# Editing a minibinder against an MmcQ/YjbR family protein

The target is an MmcQ/YjbR family DNA-binding protein from the Terrabacteria group.

Target sequence: MTNTDDVERIALSFPETVHEDTGFRVRQKGFCWYYAEKVPGQKGRTLHDDVLAIRVANEDEKQALIAADPTKFFTDDHYRGFPAILVRLPALDTVELAELIEDAWRIQAPKTLVKAFDLARTLS

Starting binder: DDDDDDDDDGESTEQEREFFRNQYERLKELVEAEGLELDEEILEAIRAVVALRMRHYYIERGYSKEDIEEEVAELLAQ

In silico complex, binder last:
């Protein structure tokens, strides 16, 4: 079971990541953000801090995640064709969450930053 | 105030600075070993990674945010 404290700790563990508004960005590119639902008849959006949108590589990866576990992963019409997966935080453990967030950061971060990050892992 | 017990602070702080300077230098060596040139883009990335490690280290040891950012800024000025 994960929550907003877990998201913040994990996302900010990657270099050049900042928390802005309801999401996390690396060099101005968002890689995960809380789900803001458009409710018919309501002005604005309703924030769900128990659902995280996470950048994935492509639509095929999104569909594979949903097929593997629809209790954890879903999407909606707003995200049709957009490479992000909606994740129910209470259904995840911290290991799963960390893997998803790291993958999202790697997609959005400059490749030189990813290289430096990986090389730093070889230091003691 | 500022002269109280600064013997441990002075010696420990300088050893910590030297440790992170060494990580910065080692990362540059690793990049060169990969056959990459140390252009400004890569140097900026190396500085960002070391700064993150510094922040984590100092936060866990109870340094103030102001002191942490001063140490990070000093490293980045190199």
């Amino acid at each position: 079971m994960t929550n907003t404290d877990d998201v913040e700790r994990i996302a900010l563990s990657f270099p050049e990541t900042v928390h802005e508004d309801t999401g996390f960005r690396v060099r101005q590119k968002g890689f995960c953000w809380y789900y803001a639902e458009k409710v018919p008849g309501q002005k604005g959006r309703t924030l769900h801090d128990d659902v995280l949108a996470i950048r994935v590589a492509n639509e095929d990866e999104k569909q594979a995640l949903i097929a593997a576990d629809p209790t954890k992963f879903f999407t909606d019409d707003h995200y049709r064709g957009f490479p992000a997966i909606l994740v129910r935080l209470p259904a995840l453990d911290t290991v799963e969450l960390a893997e998803l967030i790291e993958d999202a950061w790697r997609i959005q971060a400059p490749k030189t930053l990813v290289k430096a990050f990986d090389l730093a892992r070889t230091l003691s | 105030d500022d002269d109280d017990d600064d013997d441990d602070d002075g010696e420990s702080t300088e050893q910590e600075r030297e440790f992170f300077r060494n990580q910065y230098e080692r990362l540059k060596e690793l990049v060169e070993a990969e056959g990459l040139e140390l252009d400004e883009e890569i140097l900026e990335a190396i500085r960002a990674v070391v700064a993150l490690r510094m922040r984590h280290y100092y936060i866990e040891r109870g340094y103030s945010k102001e002191d942490i950012e001063e140490e990070v800024a000093e490293l980045l000025a190199q």

Every structure and outcome here is a computed prediction, with no binding measurement behind it.

1. E41T+V49Y is predicted to destabilize the complex, so the starting binder remains the working design. Its E41 hydrogen-bonds to target T112, while V49 nestles against target P15, A116 and F117. Threonine may be too short for that bond, or tyrosine too bulky for the nonpolar patch, but the variant cannot be placed reliably enough to tell.

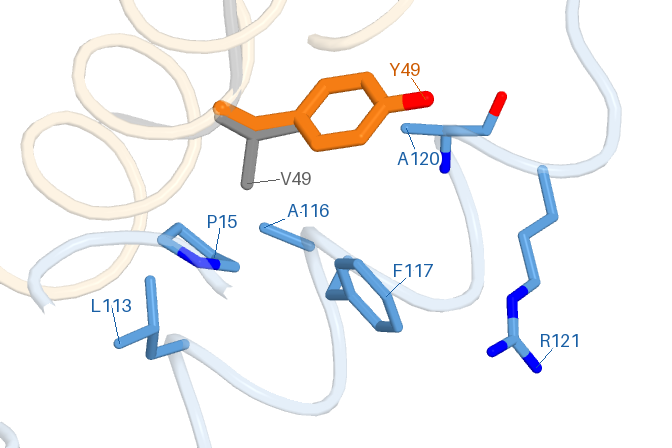
V49Y, overlaid on the earlier pose near target P15, A116 and F117, with the old side chain gray, the new one orange and target residues blue. Only one of the repeated predictions is pictured each time, with dashes for its possible hydrogen bonds; the text follows the consensus of the predictions, so the two can differ.

2. With L30D+L36D, predicted binding is weaker. Binder L30 normally lies against target L119 and L123, and L36, in a loop, against target K115. The variant's placement is uncertain, but short, charged aspartates are probably poor substitutes in these nonpolar contacts, even beside a lysine.

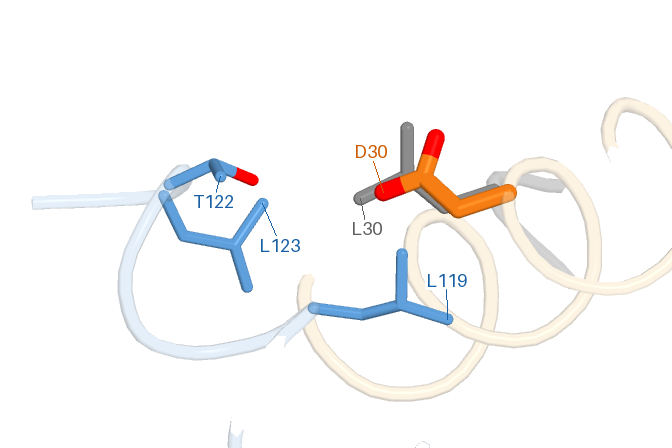
L30D beside target L119, T122 and L123.

3. E41L+R53K is disfavored by the calculation, which finds no dependable binding arrangement. In the working design, these helix 2 positions hydrogen-bond to target T112 and the backbone of target A120, respectively. A leucine side chain cannot make the first bond, and lysine may not reproduce arginine's reach and geometry in the second.

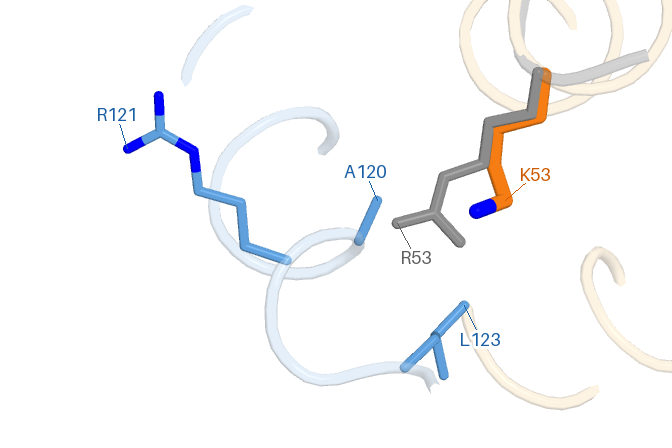
R53K, overlaid on the earlier pose near target A120, R121 and L123.

4. L30I+V31Q leaves predicted binding about the same and is not kept. On binder helix 1, I30 retains target L119 but gives up L123, which binder R26 now touches. Q31 lies against target K115 and L119, where valine only grazed L119, and binder E34 loses its L119 contact. The gains and losses plausibly cancel.

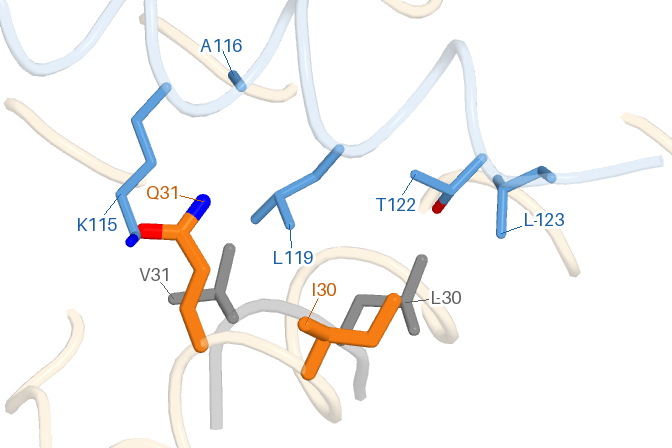
L30I+V31Q with target K115, A116, L119 and L123.

5. E34A+E44Q makes the design less likely to bind, by the model. Alanine cannot form the salt bridge that E34, on binder helix 1, makes with target K115. On helix 2, E44Q removes a negative charge near target E16, which should ease repulsion. That makes the lost bridge the likelier cause, although the edits are not separated and the new contacts are uncertain.

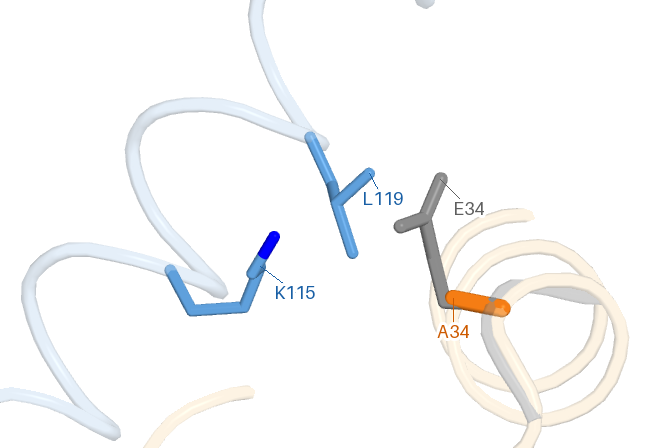
E34A, overlaid on the earlier pose beside target K115 and L119.

6. For E34V+R53L, predicted binding is weaker. Nonpolar side chains replace both the salt bridge partner of target K115 and the hydrogen-bond donor to the backbone of target A120. No convincing placement emerges, perhaps because these polar links help hold the two binder helices in register with the target.

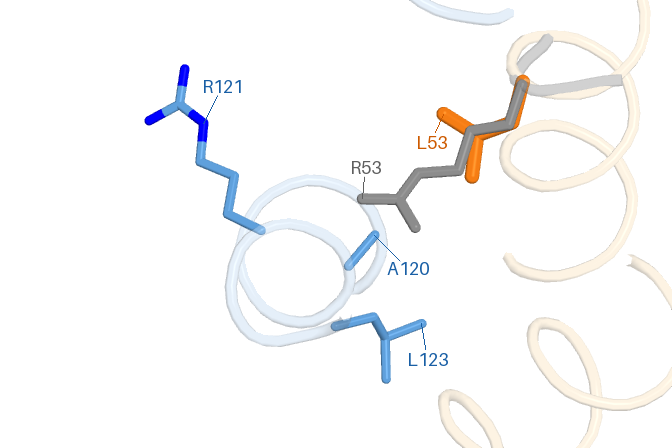
R53L, overlaid on the earlier pose near target A120, R121 and L123.

7. V31M+L52H is predicted to stabilize the complex greatly, and the variant becomes the working design. Where valine only brushed target L119, the longer, flexible M31 reaches across K115, A116 and L119. On helix 2, H52 keeps leucine's contacts with target F14 and P15 and adds a hydrogen bond to the backbone of target S13. Elsewhere, binder R26 gains target L123, binder E44 no longer sits close to target E16, and binder A45 loses target L113. Fuller packing and the new bond may both contribute; neither edit is tested alone.

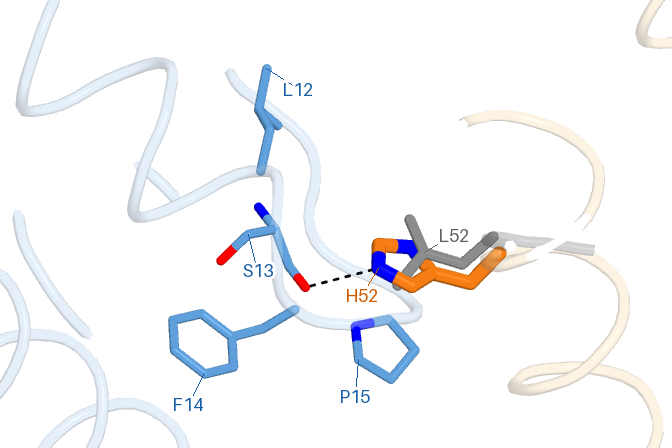
L52H beside target L12, S13, F14 and P15.

8. E41H+R53W is strongly disfavored by the calculation. H41 only skims target T112, and W53 rests on target L123 instead of A120, so both original hydrogen bonds disappear. Binder L27 also loses its contact with L123. A large aromatic surface apparently does not make up for these losses.

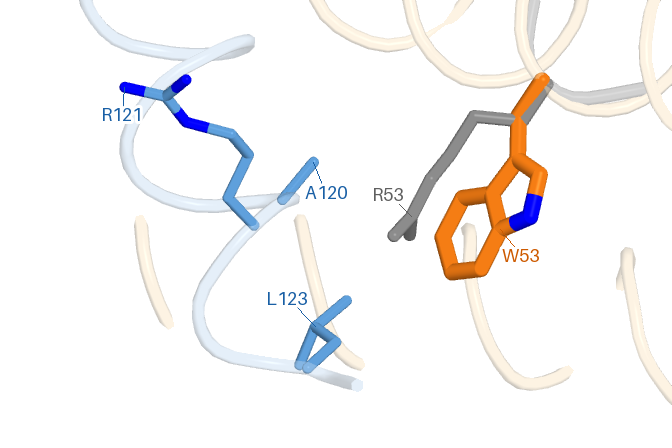
R53W with target A120, R121 and L123.

9. With E34L+A48V, the design is far less likely to bind, by the model. Leucine might preserve the contact between binder E34 and target L119, but not the salt bridge to K115. Binder A48 sits against target E16, where a branched valine may not fit. Both explanations are tentative, since the variant's position is unresolved.

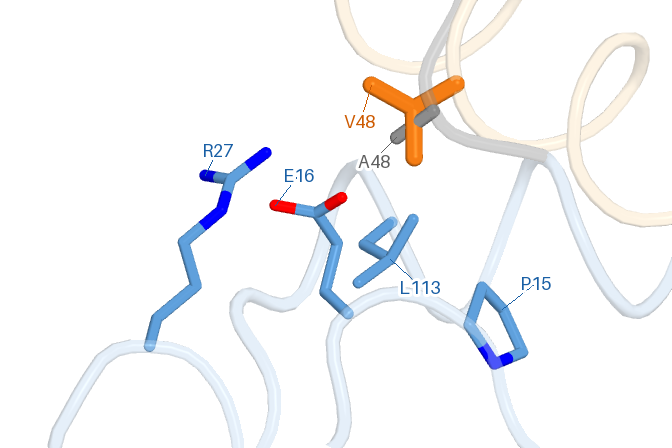
A48V near target P15, E16, R27 and L113.

10. E34P+R53K is predicted to destabilize the complex. P34 makes no lasting contact, giving up target K115 and L119, and proline may also disturb helix 1. K53 keeps the positive charge but only grazes target A120, without the hydrogen bond, suggesting that this contact needs more than charge. Binder I42 also loses target T112.

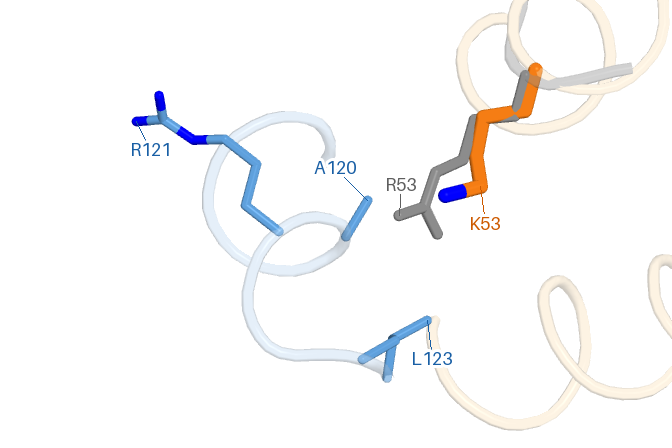
R53K beside target A120, R121 and L123.

11. For E41D+I42L+H52L, predicted binding is much weaker. Restoring leucine at 52 removes the side chain that bonds to the backbone of target S13, while the other edits shorten or reshape two binder residues touching target T112. The result fits a useful role for histidine, but without a trustworthy structure or single edits, the cause stays open.

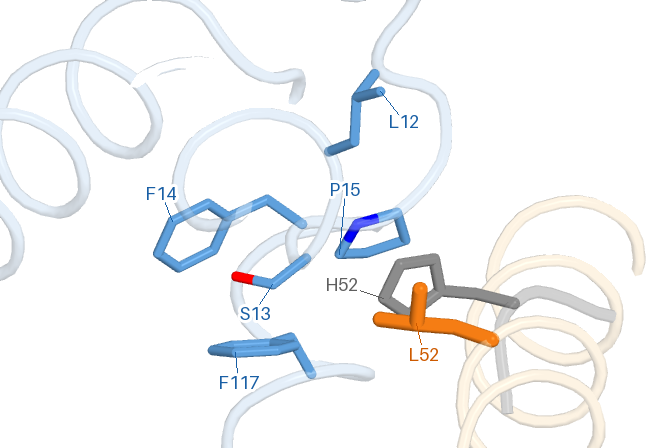
H52L with target S13, F14, P15 and F117.

12. M31Q+E41P is heavily disfavored by the calculation. Q31 holds only target L119, losing methionine's contacts with K115 and A116. P41 loses the hydrogen bond to target T112 and may distort helix 2. Binder E34 and I42 also lose their contacts with target L119 and T112, respectively. A polar amide probably suits this patch less well than methionine, though proline could account for much of the drop.

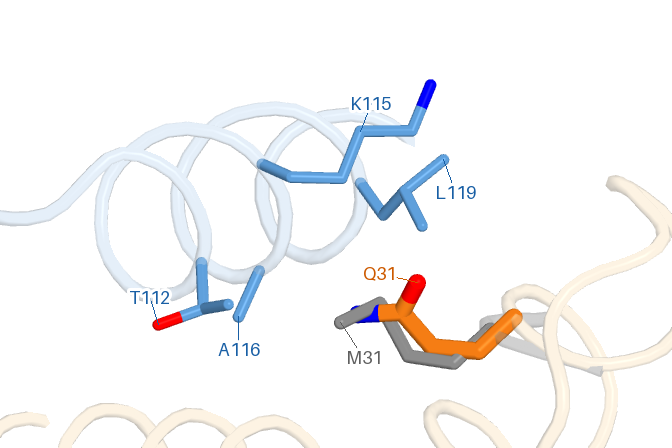
M31Q near target T112, K115, A116 and L119.

13. With L36Y+A45E, predicted binding is stronger, and both edits enter the working design. In the binder loop, Y36 leans against target K115, which leucine was by now hardly touching. A45 simply rested against target T112; E45 adds a hydrogen bond to it, contact with target L113 and a salt bridge to target R27. Some packing is lost, between binder L27, E34 and E41 and target L123, K115 and T112, respectively. The new charge pair and the broader aromatic contact plausibly outweigh that.

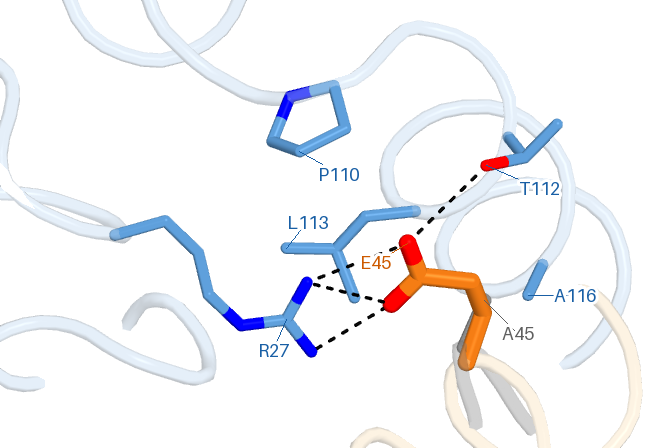
A45E with target R27, T112 and L113.

14. I42V+I46V+H56M is favored by the calculation, and all three helix 2 edits are carried forward. V42 touches target T112 more lightly than isoleucine did, position 46 has no persistent target contact before or after, and M56 just reaches target L12 and S13. Binder E45 loses its hydrogen bond to T112. These contacts do not explain the gain.

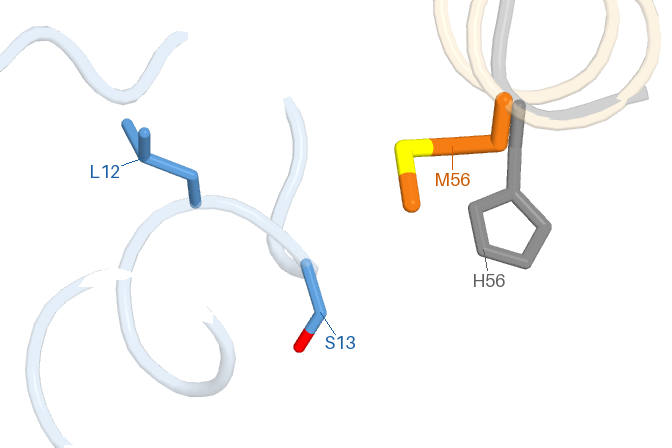
H56M beside target L12 and S13.

15. E44D+V50I+E66R has little effect on predicted binding, so the working design stands. Shortening binder E44 removes a glancing contact with target R27, which seems dispensable. Position 50 on helix 2 and position 66 on helix 3 do not consistently meet the target in either version.

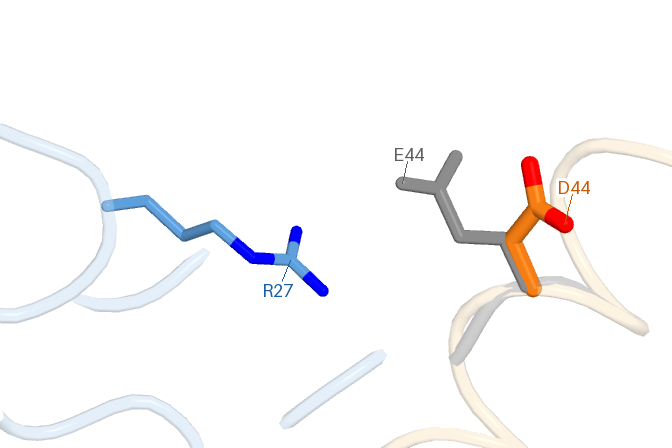
E44D near target R27.

16. D1N+D5E+E14P is neither favored nor disfavored by the calculation and is not retained. The first two edits lie in the binder's acidic N-terminal stretch, and the third early in helix 1. None of these residues, old or new, engages the target steadily, which fits the neutral result.

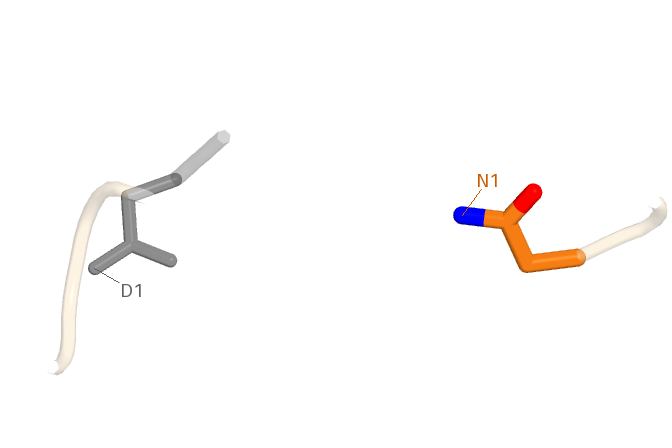
D1N, with the old binder overlaid on the new pose and no target residue near enough to draw.

17. D5E+K28M+V72I leaves the design about as likely to bind, by the model, and is not adopted. The edits fall in the binder's N-terminal loop, helix 1 and helix 3, and none makes or breaks a lasting target contact. Even position 28, next to interface residue L27, gains no partner as methionine.

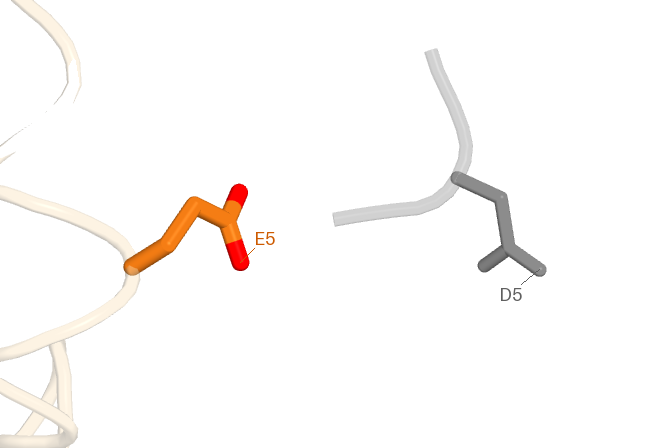
D5E, with the old binder overlaid on the new pose and no target residue within drawing range.

The best design overall is that of trial 14, carrying V31M+L36Y+I42V+A45E+I46V+L52H+H56M. Its predicted binding is much stronger than the starting binder's, and its interface is modelled with confidence.

Final binder: DDDDDDDDDGESTEQEREFFRNQYERLKELMEAEGYELDEEVLEEVRAVVAHRMRMYYIERGYSKEDIEEEVAELLAQ

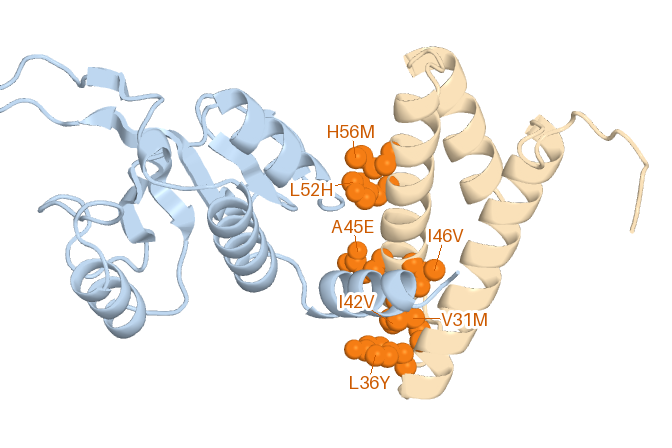
The final complex, with the target pale blue, the binder pale orange and side chains that differ from the start as orange spheres.

The predictions favor a binder that covers the target's C-terminal helix with nonpolar side chains. Binder L27, L30 and M31 together cover target K115, A116, L119, A120 and L123, with binder Q23 and R26 also meeting L123. Position 31 appears to suit a long, flexible hydrophobic residue, and position 36 accommodates an aromatic ring against target K115. On binder helix 2, small side chains sit close to the surface: A48 against target E16, and V49 against target A116 and F117.

Around that packing, the favored designs have glutamates at 34 and 45 to pair with target K115 and R27, and histidine at 52 and arginine at 53 to bond to the target backbone at S13 and A120. Because the edits came in groups, each residue's share is inferred. The predictions argue against aspartates at 30 and 36, extra bulk at 48 or 49, and replacing M31, E34, H52 or R53. Every variant that replaces binder E41 also fares worse, although it is not among the final contacts. The trials confined to positions with little or no target contact leave predicted binding about the same.